The target is a bacteriocin immunity protein from Aerococcus.

Target sequence: MDLKQSFTESLEHLVESLEANHPEARTTRFVRESLAEVKEAEGVALTGQIQQFLEKAPIVKSSEKLDFSVEEKELWRKVLDHKQLGNNLWGLSL

Starting nanobody, numbered sequentially along the chain: QVQLQESGGGLVQAGGSLRLSCAASGSTSSIWSMDWDRQAPGKQRELVATIFSSGSTEYADSVKGRFTISRDNAKNTVYLQMNSLKPEDTAVYYCNAFTIDGDYNSDLYWGQGTQVTVSS

Predicted complex (target, then binder):
């Protein structure tokens, strides 16, 4: 499964749960809009949009203090697991 | 736990430059991004600049082209280079760190702030 398909499928599952449980949340809107952008993107633009989403999504989520269910936490983790090693600010993880 | 220490503030004439530093210590590997914010007397705190893990940066419109956020990974330090300073830039400048742990729990840490005063 290629990166676009894997990332898009993980986002689709997350959006479905967020729409059902948090329809008015800013996080839900951000993920929905990001999914639409990723579906339209190819090549270098796609890679850039995935990177930008992974950087910003945790910040957006934290801004509104959503309570995620166990299922939502797993869906969130599967999306964020698309990050590369060393994604902290300093770029190295052991 | 992350501790943040700002430095480099002071008094400068309009048109001058200052470089702020924010040294991070403690659990620095959990830092996902860092911001500089500022707060002038009687005003709300506003975001000035952000640096993300990729090295990407974002700036408030009021400082674009004049301010540059950067990092030194070996020193766990983030900088704000402020050029062409204006009296309107007078404020207390705060650095903050957004952290994410291995379970994707997030937290936010703030420094104590450093005063920047720009005289006309």
């Amino acid at each position: 499964m290629d990166l676009k398909q894997s990332f898009t499928e993980s986002l689709e599952h997350l959006v479905e749960s967020l729409e059902a449980n948090h329809p008015e949340a800013r996080t839900t809107r951000f993920v929905r809009e990001s999914l639409a952008e990723v579906k339209e993107a190819e090549g270098v633009a796609l890679t850039g949009q995935i990177q930008q989403f992974l950087e910003k999504a945790p910040i957006v989520k934290s801004s509104e203090k959503l309570d995620f269910s166990v299922e939502e936490k797993e869906l969130w983790r599967k999306v964020l697991d698309h990050k590369q090693l060393g994604n902290n600010l300093w770029g190295l993880s052991l | 736990q992350v501790q943040l220490q700002e430095s480099g503030g002071g008094l400068v004439q309009a048109g001058g430059s200052l470089r702020l530093s924010c040294a991070a210590s403690g659990s620095t590997s959990s830092i996902w991004s860092m911001d500089w914010d500022r707060q002038a007397p009687g005003k709300q705190r506003e975001l000035v600049a952000t640096i993300f893990s990729s090295g990407s940066t974002e700036y408030a419109d009021s400082v674009k082209g004049r301010f540059t956020i950067s990092r030194d990974n070996a020193k766990n330090t983030v900088y704000l280079q402020m050029n062409s300073l204006k009296p309107e830039d007078t404020a207390v400048y705060y650095c903050n760190a957004f952290t994410i742990d291995g379970d994707y729990n997030s937290d936010l840490y703030w420094g104590q702030g450093t005063q920047v005063t720009v005289s006309s």

All structures and binding outcomes here are computational predictions, not experimental observations.

What is the net effect on binding when the starting nanobody takes Ser29 to Asp in CDR1 and Phe52 to Arg in CDR2?

Result: A large predicted loss, so the starting design remains the current lead. Ser29 hydrogen-bonds through its backbone to target Asn88, and Phe52 rests against target Glu55 and Lys56. The candidate cannot be placed reliably. Arginine may be unwelcome beside Lys56, but either change could be responsible.

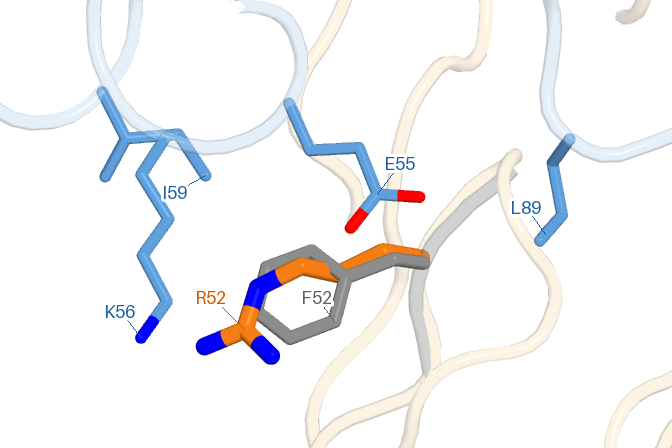
Phe52 to Arg, overlaid on the earlier pose near target Glu55 and Lys56, with the old side chain gray, the new orange and target residues blue. These views use one predicted model apiece and draw its polar contacts as dashes; the text goes by what most predictions agree on, which may be fewer bonds.

Is Thr28 to Glu in CDR1, with Phe98 to Leu in CDR3, an upgrade over the current lead?

Result: No, it is a predicted downgrade. The Thr28 backbone bonds to target Trp90, while Phe98 covers target Pro58, Ile59 and Ser62. Leucine may cover that patch less well, though the candidate's pose is too uncertain to tell.

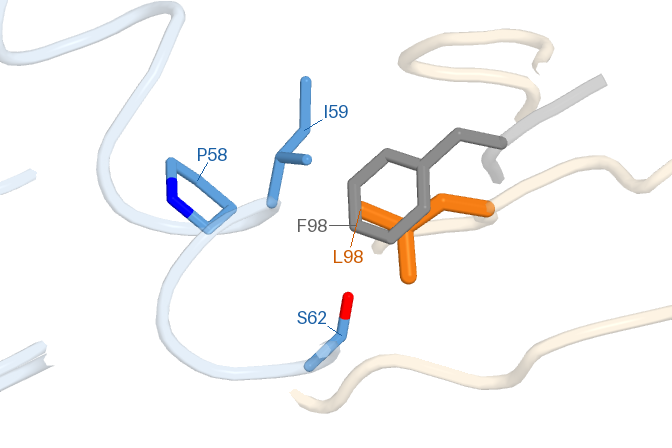
Phe98 to Leu beside target Pro58, Ile59 and Ser62.

If we introduce Ser106 to Gly in CDR3, should we expect the binder to improve?

Result: Yes, improvement is expected, and this candidate becomes the current lead. Both residues only graze target Ser62, so contacts do not explain the gain. Glycine allows backbone angles that other residues disfavor, which may help the loop settle.

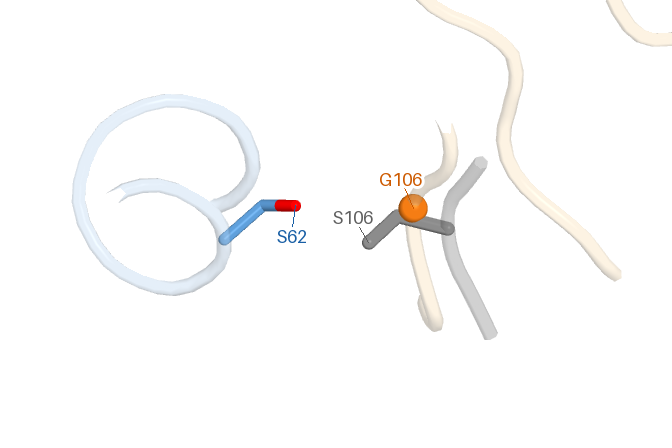
Ser106 to Gly beside target Ser62.

How would you summarize the binding consequence of Ser54 to Tyr in CDR2 with Asp107 to His in CDR3?

Result: Reduced binding is predicted. Tyr54 keeps the backbone hydrogen bond to target Glu55 but trades serine's side-chain bond for packing against target Gln51, Glu55 and Lys83. Binder Ser56 picks up a bond to Glu55, and neither residue at 107 makes steady contact. The cost could lie in the added bulk or the lost negative charge.

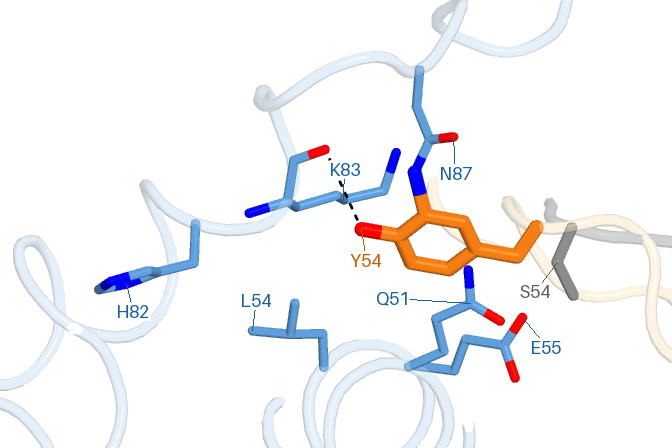
Ser54 to Tyr among target Gln51, Glu55 and Lys83.

What is the net effect of giving the current lead Thr99 to Val and Asn105 to Asp, both in CDR3?

Result: A predicted net gain, and both changes carry forward. Where Asn105 only brushes target Lys61, Asp105 forms a salt bridge with it. Binder Tyr104 also adds contacts with target Trp76 and Asp81. The charge pairing is a plausible cause, though Val99, which like threonine has no steady contact, might help shape the loop.

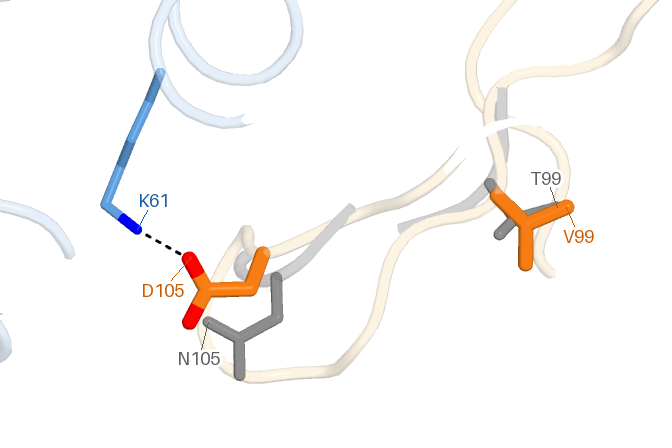
Asn105 to Asp and Thr99 to Val, with target Lys61.

Is Phe98 to Leu on its own an upgrade?

Result: No, it is a steep predicted downgrade. Leucine still reaches target Pro58 and Ile59 but loses Ser62, and Ile59 now meets binder Phe52 instead of Trp32. This helical surface seems to need a broad aromatic ring, which a smaller, branched side chain cannot replace.

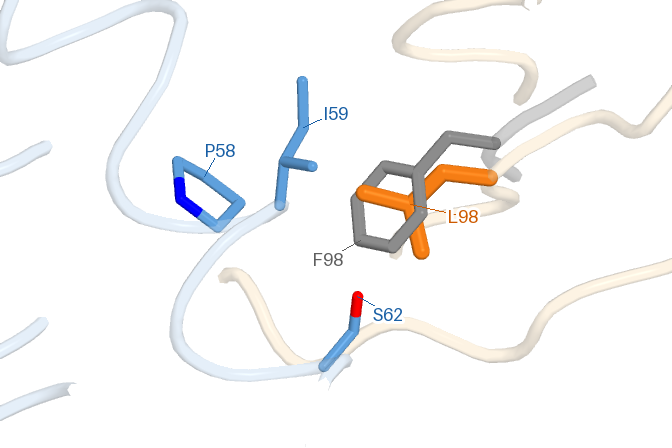
Phe98 to Leu against target Pro58, Ile59 and Ser62.

If we introduce Trp32 to Lys in CDR1, should the binder improve?

Result: No, expect a sharp decline. Trp32 hydrogen-bonds to the backbone of target Glu55 and lies against Glu55, Pro58, Ile59, Lys83 and Asn87. No dependable pose emerges with lysine, whose thin, charged chain probably cannot reproduce the indole's combination of broad surface and directed hydrogen bond.

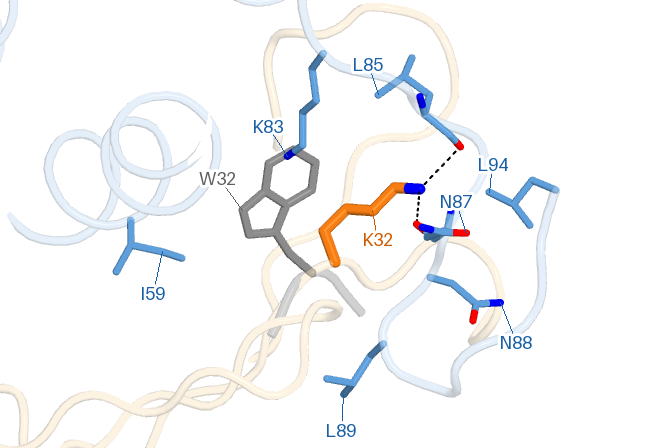
Trp32 to Lys near target Ile59, Lys83 and Asn87.

What is the binding consequence of Ser30 to Asn in CDR1 with Leu108 to Ser in CDR3?

Result: Predicted binding is essentially unaltered, and the current lead stays. Neither position holds a steady contact before or after, which may be why the changes are tolerated.

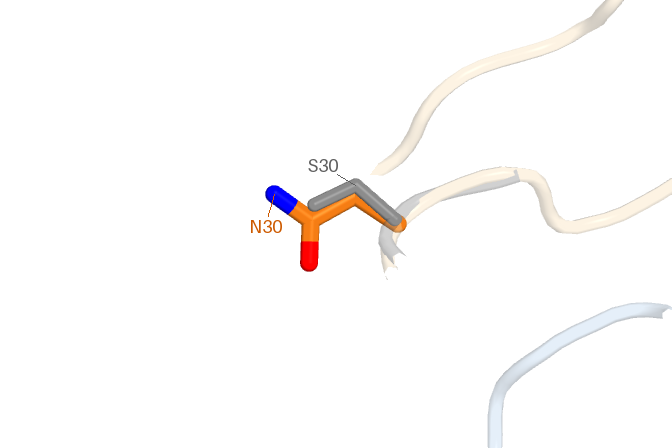
Ser30 to Asn, with no target residue near enough to draw.

What is the net effect of Phe52 to Arg together with Tyr104 to Asp in CDR3?

Result: A large predicted loss. Tyr104 lies against target Arg77, Leu80 and Asp81, hydrogen-bonding to Asp81 and, through its backbone, to Trp76. Phe52 covers target Glu55 and Lys56. Replacing both rings with charges presumably removes much of this packing, but there is no trustworthy pose to inspect.

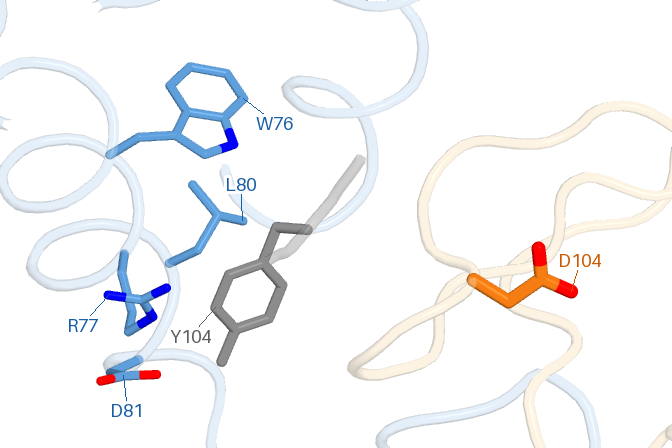
Tyr104 to Asp, overlaid on the earlier pose near target Trp76, Arg77, Leu80 and Asp81.

Is Phe52 to Ile with Glu58 to Tyr, both in CDR2, an upgrade?

Result: No, it is a severe predicted downgrade. Binder Glu58 forms a salt bridge with target Lys56, which Phe52 also touches. The new arrangement is uncertain, but removing both the charge and the ring at 52 may loosen the hold on that lysine.

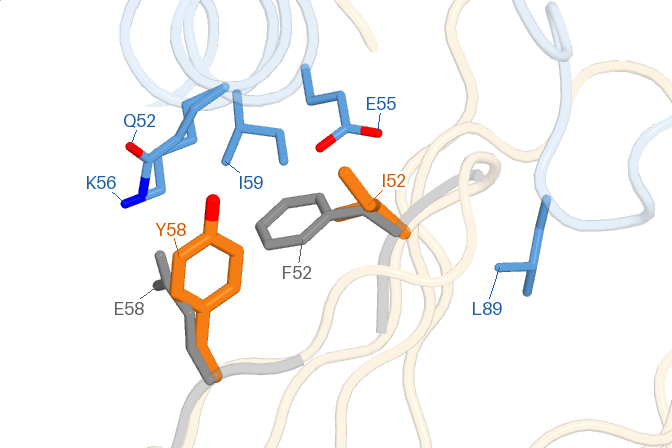
Glu58 to Tyr and Phe52 to Ile, overlaid on the earlier pose near target Glu55 and Lys56.

If we introduce Tyr104 to Phe, should we expect improvement?

Result: No, expect a decline. Phenylalanine keeps the packing against target Arg77 and Leu80 and the backbone bond to Trp76, but loses both the hydrogen bond and the packing with Asp81. Since the side chains differ only by a hydroxyl, that group appears to matter.

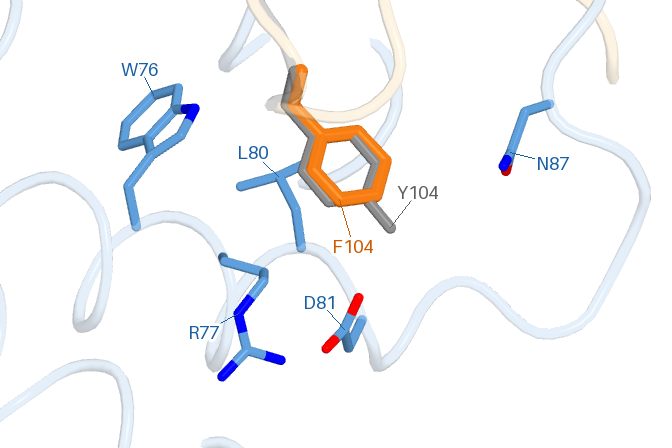
Tyr104 to Phe beside target Trp76, Arg77, Leu80 and Asp81.

How would you summarize the effect of Ser53 to Tyr in CDR2 with Leu108 to Ser?

Result: Enhanced binding is predicted, and both changes join the current lead. Ser53's hydrogen bonds to target Lys83 and the Gly86 backbone give way to packing against Glu55 and a backbone-to-backbone bond with Leu89. Binder Ile31 and Trp32 also gain packing. Position 108 still has no steady contact, so the tyrosine is the likelier contributor, though it is not tested alone.

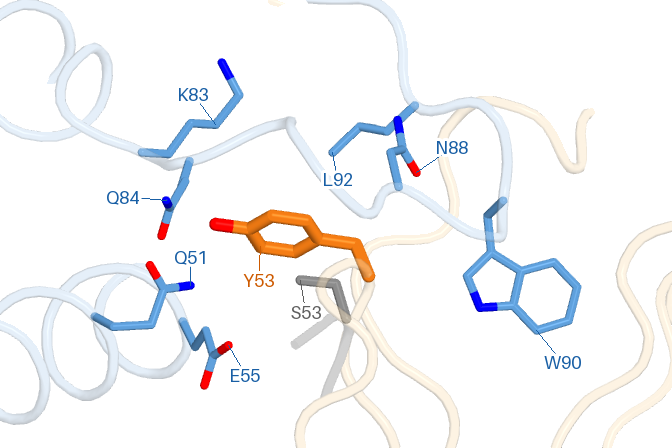
Ser53 to Tyr near target Glu55 and Lys83.

What is the net effect of Ser30 to Trp with Phe98 to Trp?

Result: A predicted net gain, and both changes are kept. Trp98 retains target Ile59 and Ser62 and exchanges Pro58 for Ser63, while binder Tyr104 spreads onto target Pro58 and Trp76. Binder Trp32 and Met34 give up some packing. Ser30 skims target Leu92, and Trp30 has no steady partner. The larger ring at 98 may therefore explain the gain, although the pair cannot be separated.

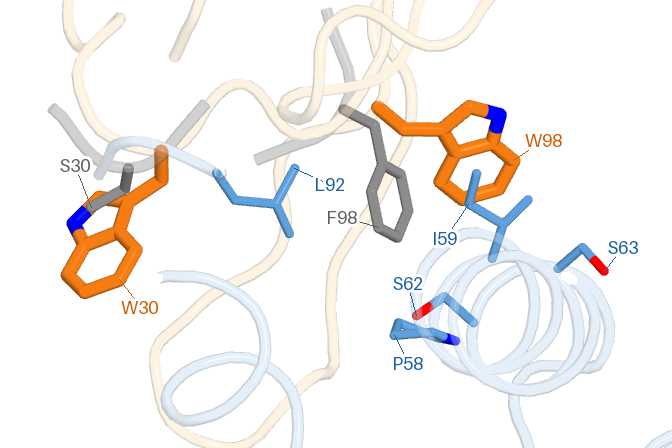
Phe98 to Trp and Ser30 to Trp, with target Pro58, Ile59, Ser62, Ser63 and Leu92.

Is Glu58 to Phe with Gly106 to Ala an upgrade over the current lead?

Result: No, it is a predicted downgrade. Phe58 forfeits the salt bridge to target Lys56 and finds no lasting contact, whereas Ala106 keeps glycine's backbone bond to target Ser62. Binder Phe52 also leaves Lys56, and binder Trp98 leaves Ser62 and Ser63. The missing charge is a likely cause, but the added methyl could also disturb CDR3.

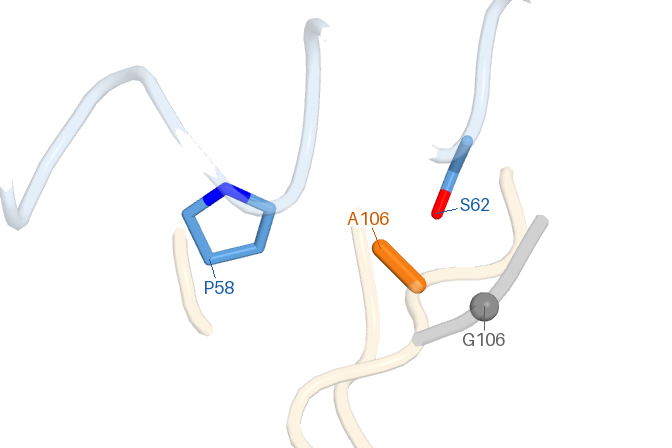
Gly106 to Ala near target Pro58 and Ser62.

If we introduce Phe52 to Thr, along with Gly102 to Asn in CDR3, should the binder improve?

Result: No, expect a decline. Thr52 touches and hydrogen-bonds to target Glu55 but lacks the ring's reach to Lys56 and Ile59. Asn102 makes a backbone bond to target Arg77, which glycine hardly meets. The new bonds apparently do not repay the lost packing, the lost flexibility, or both.

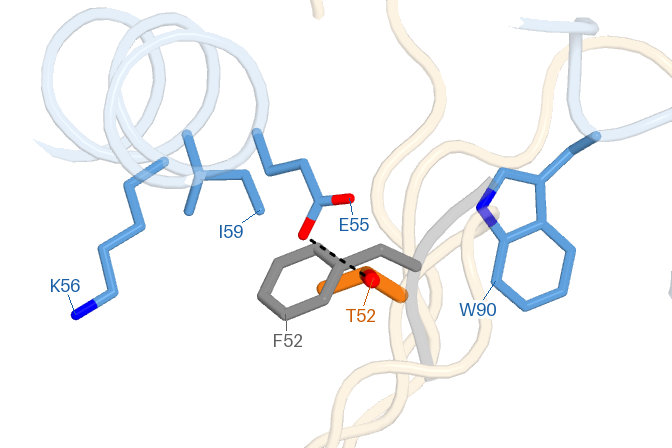
Phe52 to Thr beside target Glu55, Lys56 and Ile59.

What is the binding consequence of Trp98 to Leu with Tyr104 to Asp?

Result: Greatly reduced binding is predicted. Trp98 sits on the target helix bearing Ile59, Ser62 and Ser63, and Tyr104 spans from target Pro58 to the helix bearing Trp76 and Asp81. Losing both rings probably undermines CDR3, though the candidate has no reliable placement.

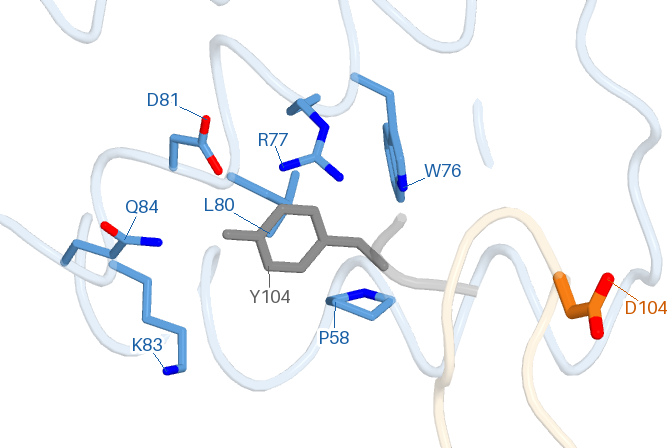
Tyr104 to Asp, overlaid on the earlier pose near target Pro58, Trp76, Leu80 and Asp81.

What is the net effect of Tyr53 to Asn with Tyr104 to Asp?

Result: A large predicted loss. Asn53 drops tyrosine's packing against target Glu55 and Lys83. Asp104 still touches target Pro58 and Trp76, hydrogen-bonds to Ser62 and Trp76, and forms a salt bridge with Lys83, but it leaves Arg77, Leu80 and Asp81. Even a new salt bridge seems a poor exchange for these rings.

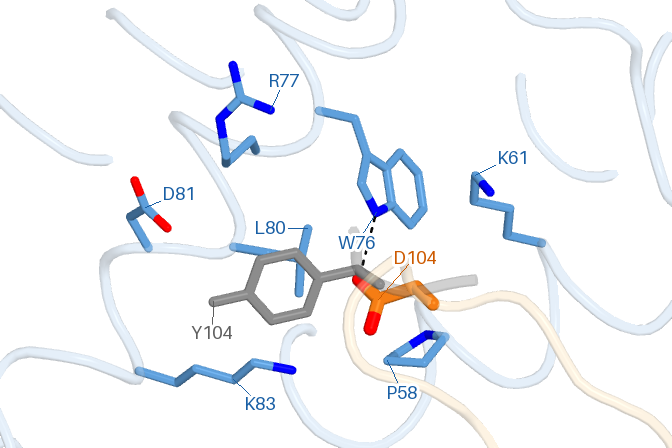
Tyr104 to Asp among target Pro58, Trp76, Asp81 and Lys83.

Is Tyr104 to Asp by itself an upgrade?

Result: No, it is a major predicted downgrade. Tyrosine's contacts with target Pro58, Trp76, Arg77, Leu80 and Asp81 vanish, the pose shifts, and aspartate finds no steady partner. It is probably too short to fill the site, and its charge may be unwelcome near Asp81.

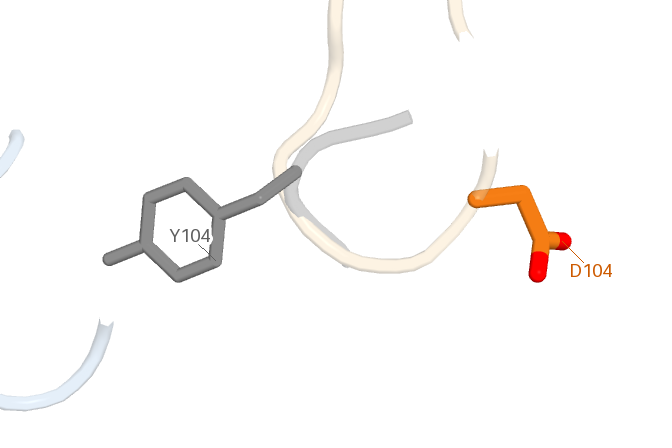
Tyr104 to Asp, with the old binder overlaid on the new pose and no target residue near enough to draw.

The best design overall carries Ser30 to Trp, Ser53 to Tyr, Phe98 to Trp, Thr99 to Val, Asn105 to Asp, Ser106 to Gly and Leu108 to Ser. It is predicted to bind far better than the start, with a confidently modelled interface.

Final sequence: QVQLQESGGGLVQAGGSLRLSCAASGSTSWIWSMDWDRQAPGKQRELVATIFYSGSTEYADSVKGRFTISRDNAKNTVYLQMNSLKPEDTAVYYCNAWVIDGDYDGDSYWGQGTQVTVSS

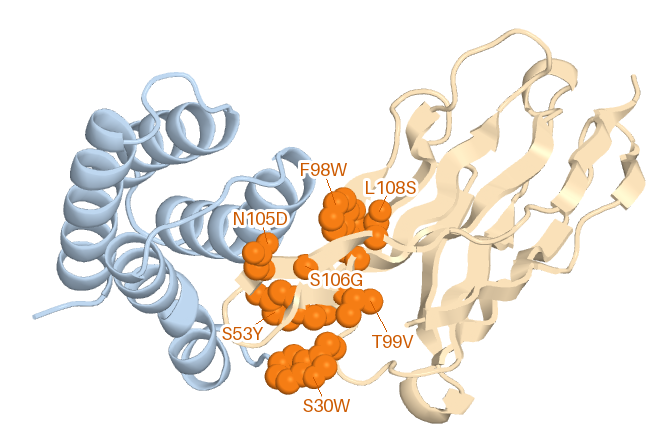
The whole final complex, with the target pale blue, the binder pale orange and side chains that differ from the start as orange spheres.

What, then, does this target want from a binder? The predictions favor aromatic side chains laid across its helices: Trp32 and Phe52 around target Glu55 and Ile59, probably Tyr53 beside them, a large ring at 98 over target Ile59 and Ser62, and Tyr104 with its hydroxyl directed at target Asp81. They also favor glycine at 106, and appear to favor acidic residues facing the target's positive charges. In the final model, binder Glu58, Asp103, Asp105 and Asp107 pair with target Lys56, Arg77, Lys61 and Lys65 respectively, though none of these pairings is tested alone.

The clearest changes to avoid are lysine at 32, leucine at 98, and aspartate or even phenylalanine at 104. Every candidate that replaces Phe52 or Glu58 is also predicted to bind less well, always alongside another change. In these models, new polar contacts do not rescue a candidate that gives up a well-packed ring.